# Mutating a minibinder against a Nocardiopsis Roadblock/LC7 protein

The target is a Roadblock/LC7 domain-containing protein from Nocardiopsis, and the binder is a 64-residue miniprotein.

Target sequence: MAAELAELAKRARLASALVCSHDALVLAYTGMDQEHAERSAATFATLFSTAASYSRLLSTGDVERVVLRCADGPMVMLPITSCTCLLAAMPDDQALITGAGACGEFADAVAPLLPQELPRTVGGMRVHRSPVSKEAA

Starting binder: NNFPLARSRLFSEEEREKVRKYGFELEDALDRYERNKGSEELKEEAIEAIKEFVSFLLYLLSKS

Structure prediction before any mutation:
């Protein structure tokens, strides 16, 4: 996963990228350290949940993309599976425009390798794998 | 409240408390609108709660 994410970042001119679950489990990252990846996963998972609430309020269907215009460039959040997302930071709008296709292709290609549903709480205990502890970032 | 940020030790207790507060206010606004979907006022309240929560989350992103 980490090597494929790094290759996407080069191909699409991403400043940084992160693959995480909707419960903020970091699965892979590039262009940032682990603490930054974990903070970003927690904040974006919360932001994505809020966007999903907004779409539900408006009856407009599933959230397909969240785009933030930030001072240092745009950031994009794309679903990969029903419970995982790609977060990408770009240096400028040109990178967003030219890189969006590659990000979508990456999401489609890696989706079969990622969780299709979040772990359920069983007897008050969460059960899931934590692939971040095994990945070279 | 079920927000990952509210459970994360990487944020201060004050930040976690604000996420819980904004999250509760949003859930409450959505719940009130769901019980009266014809109400434009309740829809606007839910939208405002979303905007406030998003503003705080963007602030947290700018700090990292």
């Amino acid at each position: 996963m980490a090597a494929e994410l790094a290759e996407l970042a080069k191909r699409a001119r991403l400043a940084s990228a992160l693959v995480c679950s909707h419960d903020a489990l970091v699965l892979a990252y590039t262009g940032m350290d682990q603490e930054h990846a974990e903070r970003s996963a927690a904040t974006f998972a919360t932001l994505f949940s809020t966007a999903a609430s907004y779409s539900r309020l408006l009856s407009t269907g599933d959230v397909e993309r969240v785009v933030l215009r930030c001072a240092d460039g745009p950031m994009v959040m794309l679903p990969i599976t029903s419970c995982t997302c790609l977060l990408a930071a770009m240096p400028d709008d040109q990178a967003l425009i030219t890189g969006a296709g590659a990000c979508g292709e990456f999401a489609d290609a890696v989706a079969p390798l990622l969780p299709q549903e979040l772990p359920r709480t069983v007897g008050g205990m969460r059960v899931h794998r934590s692939p971040v502890s095994k990945e070279a970032a | 409240n079920n927000f990952p940020l509210a459970r994360s030790r990487l944020f201060s207790e004050e930040e976690r408390e604000k996420v819980r507060k904004y999250g509760f206010e949003l859930e409450d606004a959505l719940d009130r609108y769901e019980r009266n979907k014809g109400s434009e006022e309740l829809k606007e309240e839910a939208i405002e709660a979303i905007k406030e929560f998003v503003s705080f989350l963007l602030y947290l992103l700018s700090k990292s």

The site is largely helical. The binder's N-terminal loop lies across target residues Asp23, Ala24 and a stretch from Glu35 to Ser49. Its two helices cover target Thr43, Phe44, Thr46, Leu47, Tyr54, Leu57 and Leu68.

Every structure and binding effect here is computed, and none is measured. Each mutant is built on, and compared with, the best design so far, called the incumbent. Mutations always refer to the binder.

## P4K

Binder Pro4, in the N-terminal loop, rests against target Asp23, Ala24 and Ala45. The way I read the prediction, P4K is a non-event for binding, so the starting design stays. Lysine only grazes target Asp23 and Ala24, forming no salt bridge. Why the lost packing costs so little is unclear.

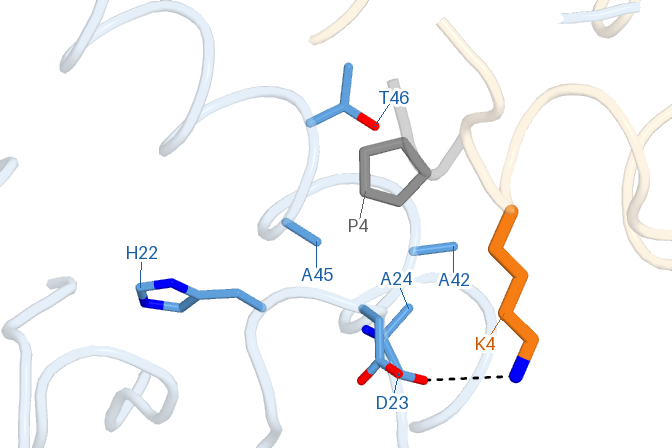
P4K near target Asp23, Ala24 and Ala45, with the old side chain gray, the new one orange and target residues blue. Each close-up shows one of several predicted models, with close polar atoms joined by dashes; the description keeps to bonds found in a majority of the models.

## K43E

Binder Lys43, in helix 2, just brushes target Leu57 and Leu58. K43E, compared with the incumbent, is predicted to reduce affinity sharply, and is discarded. The mutant has no reliable placement on the target. Such light contacts do not explain this, though reversing the charge might disturb the binder's own helices.

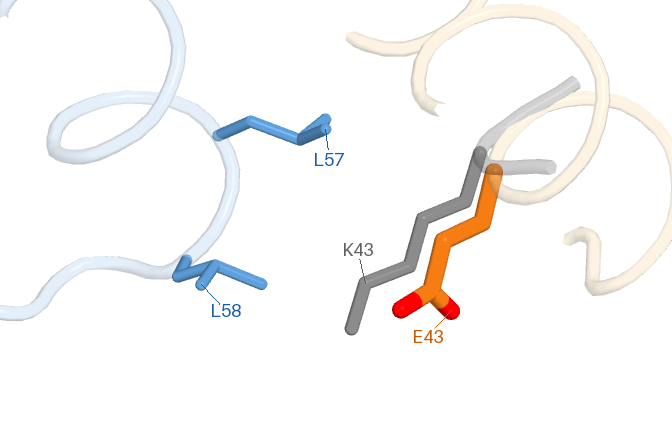
K43E beside target Leu57 and Leu58.

## L30I, K37R, I50V and F53L

In the binder's helices, Leu30 touches target Leu57, Ile50 target Tyr54, and Phe53 target Thr46. The binder's loop residue Lys37 has no lasting partner. In the model, this variant is better able to bind, and it becomes the incumbent.

Binder Ile30 now meets target Ser53, Val50 keeps target Tyr54, Leu53 shifts to target Thr50, and Arg37 skims target Ser59. The binder's Asn2 gains a backbone hydrogen bond to target Ser49, and its Pro4 reaches target Thr46. Smaller helix side chains may let the binder settle more closely, but no single mutation can take the credit.

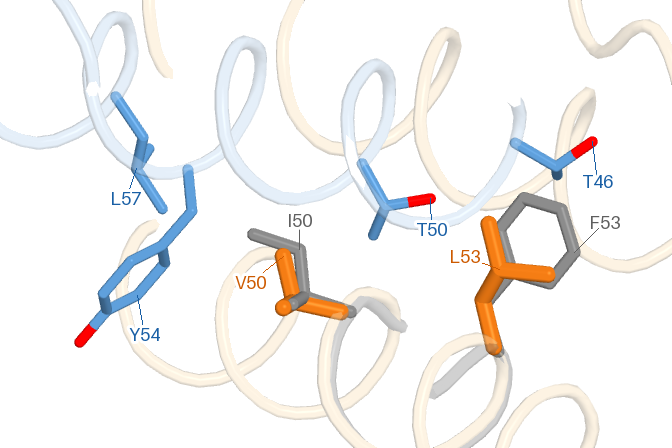
I50V and F53L among target Thr46, Thr50, Tyr54 and Leu57.

## N2I, R7G, V50L and L57T

Binder Asn2 has its backbone bond to target Ser49, Arg7 grazes target Asp23, and Val50 touches target Tyr54. Binder Leu57 nestles among target Thr43, Thr46 and Leu47. Our calculations indicate that these mutations strongly disfavor complex formation, and they are dropped.

No dependable bound structure emerges. A small, polar threonine in the middle of a hydrophobic contact is a plausible culprit, though the other mutations may contribute.

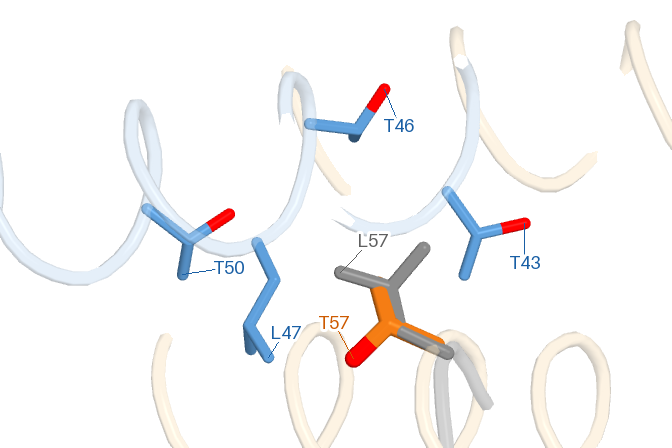
L57T near target Thr43, Thr46 and Leu47, with the mutant laid onto the earlier design's pose.

## V50M

Binder Val50 sits against target Tyr54. Here's what V50M does in the model: it lowers affinity, so valine stays. Methionine touches both target Thr50 and Tyr54, while binder Pro4 loses target Thr46. The longer side chain may nudge the binder out of position, so an added contact need not mean a better fit.

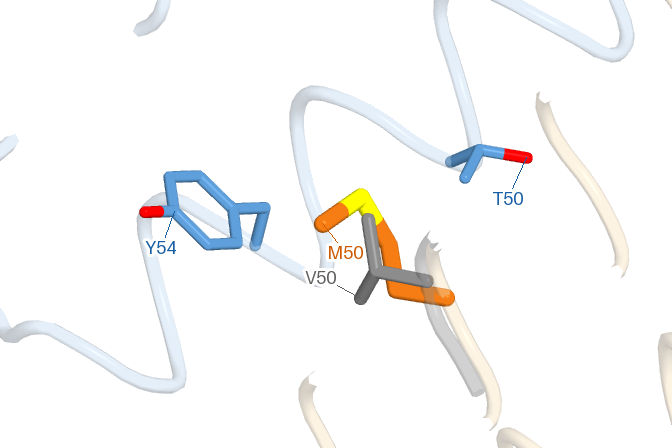
V50M against target Thr50 and Tyr54.

## L10K

Binder Leu10, in the loop, lies on target Glu38 and Arg39, with a backbone hydrogen bond to the latter. As I see it, L10K is a predicted gain for binding, and it is carried forward.

Lysine keeps those contacts and adds salt bridges to target Glu35 and Glu38. Its hydrocarbon stem probably stands in for leucine while its positive tip complements the acidic patch.

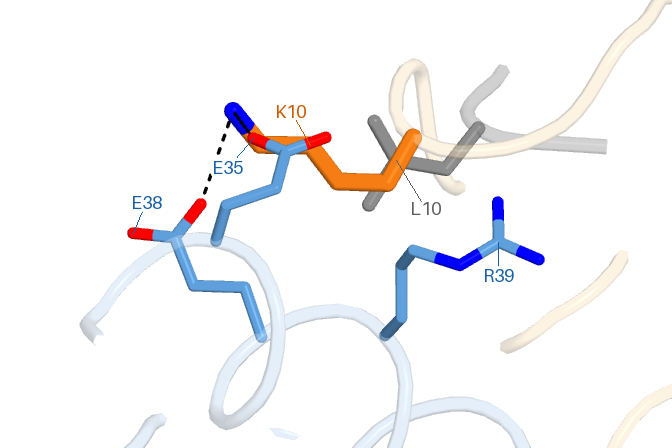
L10K with target Glu35, Glu38 and Arg39.

## N2M, R7L, V50K and L60I

Binder Asn2 bonds through its backbone to target Ser49, and Val50 meets target Tyr54. Binder Arg7 and Leu60 lightly touch target Asp23 and Arg39, respectively. Relative to the incumbent, this set is predicted to reduce affinity, and is not kept.

Binder Met2 and Lys50 retain their partners, Leu7 has none, and Ile60 skims target Thr43. Binder Phe11 gains target Ala42, but the binder's Leu5, Val54 and Leu57 lose target Ala42, Leu47 and Thr43, respectively. A long, charged residue at binder position 50 may unsettle the packing, although it is not tested alone.

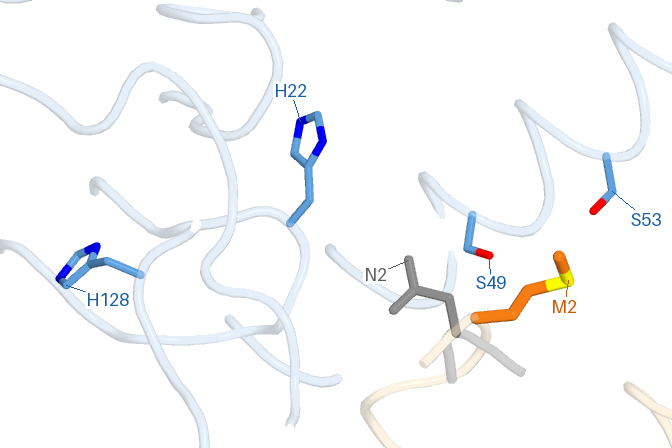
N2M near target His22, Ser49 and Ser53.

## L57M

Binder Leu57, in helix 2, contacts target Thr43, Thr46 and Leu47. The L57M variant is expected to be less able to bind, so leucine remains. Methionine holds target Thr46 and Leu47 but lets go of Thr43. Both side chains are hydrophobic, which suggests that leucine's branched shape fills this space better.

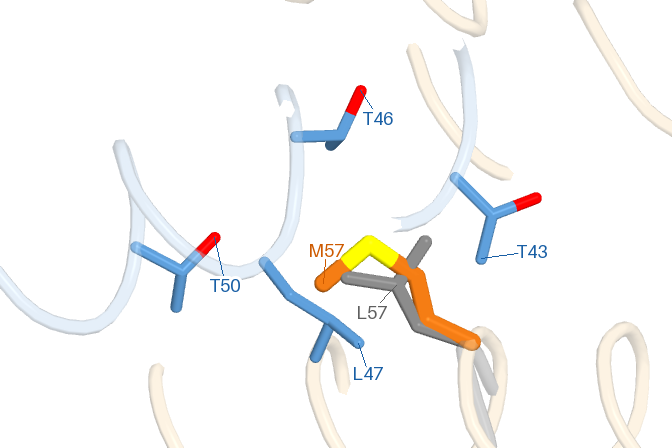
L57M among target Thr43, Thr46, Leu47 and Thr50.

## R7M, Y33F, E34Q and L58A

Binder Arg7 brushes target Asp23, Tyr33 lies on target Leu57, and Leu58 meets target Leu68. Binder Glu34 has no regular contact. Our calculations suggest that this combination heavily disfavors complex formation, and the incumbent stands.

Binder Phe33 still touches target Leu57, while Met7, Gln34 and Ala58 engage nothing consistently. The clearest loss is the hydrophobic contact with target Leu68, which alanine seems too short to reach, but its share of the damage is unknown.

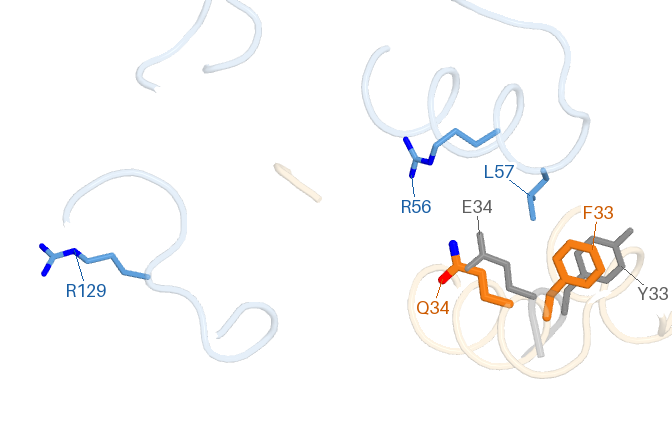
Y33F and E34Q near target Arg56, Leu57 and Arg129.

## F11R

Binder Phe11, in the loop, leans on target Arg39. Here's what F11R is computed to do: it lowers affinity steeply, and it is set aside. The mutant finds no convincing binding position. An aromatic ring can lie favorably along an arginine, whereas a second arginine probably brings charge repulsion.

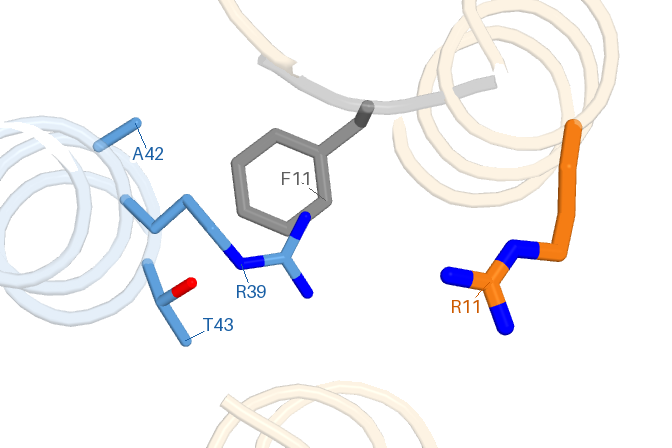
F11R near target Arg39, Ala42 and Thr43, with the mutant laid onto the earlier design's pose.

## P4I, R7G, K10Q and L58V

Binder Pro4 covers target Asp23, Ala24, Ala45 and Thr46, and Arg7 grazes target Asp23. Binder Lys10 pairs with target Glu35 and Glu38, and Leu58 touches target Leu68. To my eye, the prediction is a major loss for binding, so nothing is kept.

Binder Ile4 retains only target Ala45, Gly7 loses contact, and Val58 still reaches target Leu68. Binder Gln10 hydrogen-bonds to target Glu38 but cannot form salt bridges. Losing charge pairing and loop packing together may account for the drop.

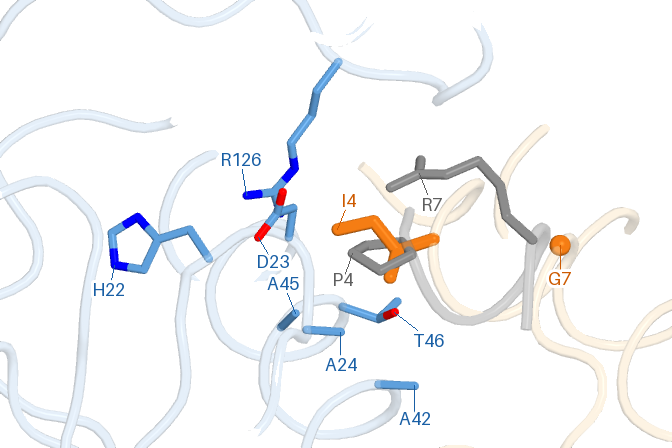
P4I and R7G near target Asp23, Ala24, Ala45 and Thr46.

## F3N, K10R, E34A and V54L

Binder Phe3 rests on target Thr46, Lys10 bridges target Glu35 and Glu38, and Val54 meets target Leu47. Binder Glu34 is unengaged. Against the incumbent, these mutations are predicted to reduce affinity, and they go no further.

Binder Asn3 hydrogen-bonds to target Thr46, Arg10 keeps a salt bridge only to target Glu38, and Leu54 moves to target Thr50. The binder's Asn2 and Leu5 lose backbone bonds to target Ser49 and Thr46, and its Pro4 slips off that threonine. The loop appears less well anchored overall.

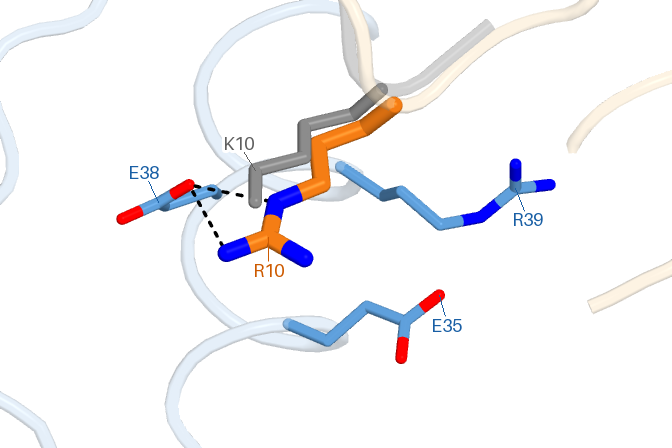
K10R with target Glu35, Glu38 and Arg39.

## N2L, P4H, F11L and E27L

Binder Asn2 bonds to target Ser49, Pro4 sits by target Asp23, Ala24, Ala45 and Thr46, and Phe11 lies on target Arg39. Binder Glu27, in helix 1, lacks a steady partner. In the model, this variant is far less able to bind, and it is abandoned.

Its position on the target is uncertain, so no new contacts can be read. Changing several loop contacts at once, including the aromatic ring, may be too disruptive.

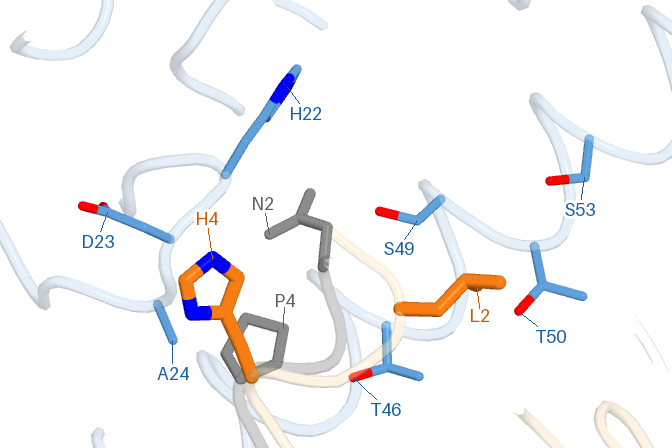
P4H and N2L near target Asp23, Ala24, Thr46 and Ser49.

## F11Y, I30V, V54A and L61I

Binder Phe11 touches target Arg39, and Ile30 skims target Ser53 and Arg56. In helix 2, binder Val54 meets target Leu47, and Leu61 target Thr43 and Phe44. Our calculations indicate that the set is roughly neutral toward complex formation, leaving the incumbent in place.

Binder Tyr11 adds hydrogen bonds to target Thr43 and the backbone of target Arg39. Binder Val30 meets target Leu57, Ile61 keeps its partners, and Ala54 gives up target Leu47 and only brushes Thr50. Gains and losses may be cancelling.

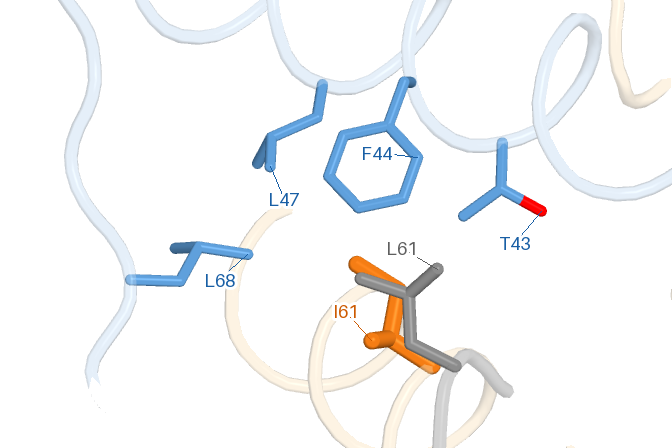
L61I near target Thr43, Phe44, Leu47 and Leu68.

## D31E, V50T, L60E and L61N

Binder Asp31 has no stable contact, Val50 touches target Tyr54, Leu60 grazes target Arg39, and Leu61 covers target Thr43 and Phe44. Here's what these mutations do in the model: they lower affinity drastically, and are left behind.

No trustworthy complex results. Helix 2 trades hydrophobic side chains for polar ones, which probably resist leaving water to face the target's aromatic rings.

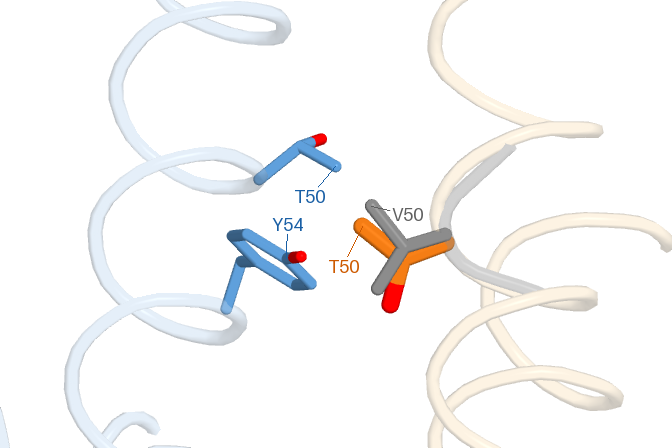
V50T near target Thr50 and Tyr54, with the mutant laid onto the earlier design's pose.

## L61I

Binder Leu61 lies against target Thr43 and Phe44. The way I see it, L61I alone is a predicted gain for binding, and this mutant takes over as incumbent.

Isoleucine keeps the same partners, while binder Leu57 loses target Thr43, so the contacts do not explain the gain. Its different branching may simply fit better. The earlier neutral mutant containing L61I may have masked this benefit.

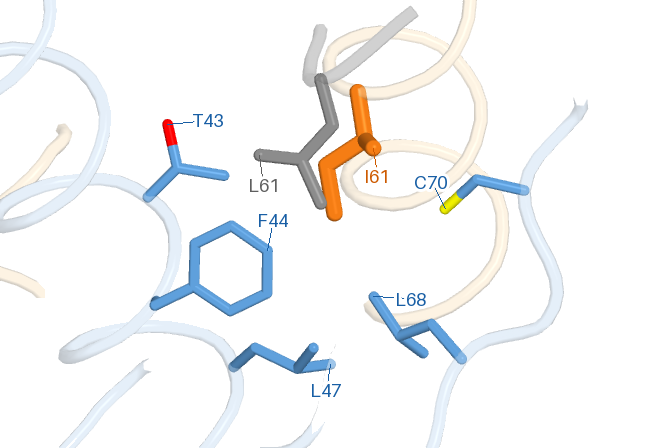
L61I beside target Thr43, Phe44, Leu47, Leu68 and Cys70.

## F11Y, I30M, A49K and S64L

Binder Phe11 rests on target Arg39, which the C-terminal Ser64 just reaches. Binder Ile30 skims target Ser53, Arg56 and Leu57, and Ala49 has no steady contact. Compared with the incumbent, this set is predicted to enhance affinity, and it is adopted.

Binder Tyr11 keeps its packing and hydrogen-bonds to the backbone of target Arg39. Binder Met30 settles onto target Ser53, Arg56 and Leu57, and Leu64 onto target Arg39 and Ser40. Binder Ile61 also gains target Leu68, while Lys49 stays unengaged. Fuller coverage of the site's edges probably helps, though the contributions cannot be separated.

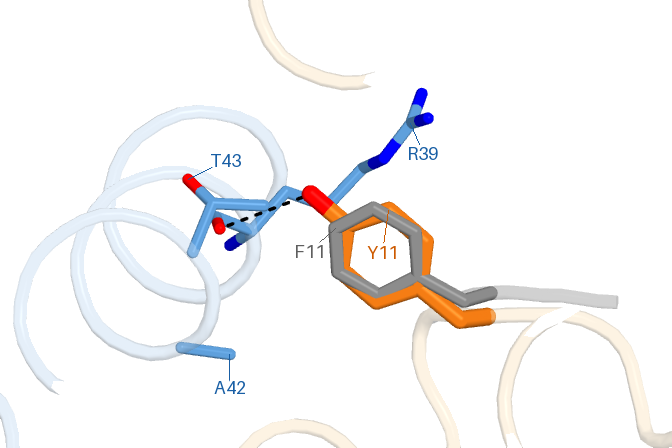
F11Y with target Arg39, Ala42 and Thr43.

## The final design

This last mutant is the best overall. It carries L10K, F11Y, L30M, K37R, A49K, I50V, F53L, L61I and S64L. It is predicted to bind far better than the starting design, with a confidently modelled interface.

Final binder: NNFPLARSRKYSEEEREKVRKYGFELEDAMDRYERNRGSEELKEEAIEKVKELVSFLLYLISKL

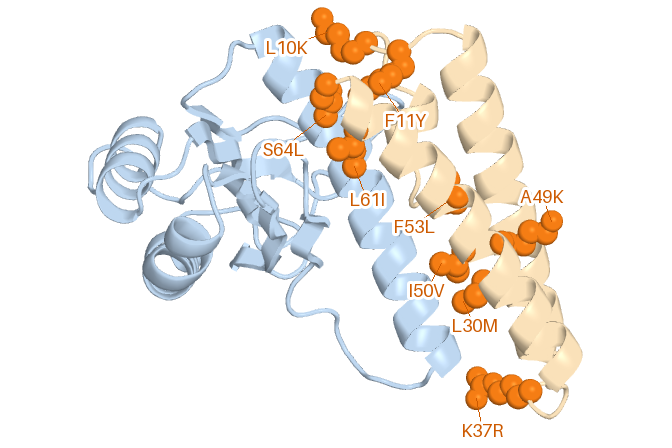
The final complex, with the target pale blue, the binder pale orange and side chains that differ from the start as orange spheres.

## What this target wants from a binder

The predictions favor a closely fitted hydrophobic face on binder helix 2: Val50 against target Tyr54, Leu57 against target Thr46 and Leu47, and Ile61 against target Thr43, Phe44 and Leu68. Binder Leu53 and Leu58 complete this face. Binder Met30 and Leu64 extend the coverage, though both are supported only in combination.

In the binder's loop, the predictions favor lysine at position 10 for target Glu35 and Glu38, and an aromatic ring at position 11 for target Arg39. They also favor designs that preserve the loop's backbone bonds to target Thr46 and Ser49.

They argue against methionine at binder positions 50 and 57, arginine at 11 and glutamate at 43. With less certainty, they also disfavor polar replacements on the hydrophobic face and alanine at binder position 58.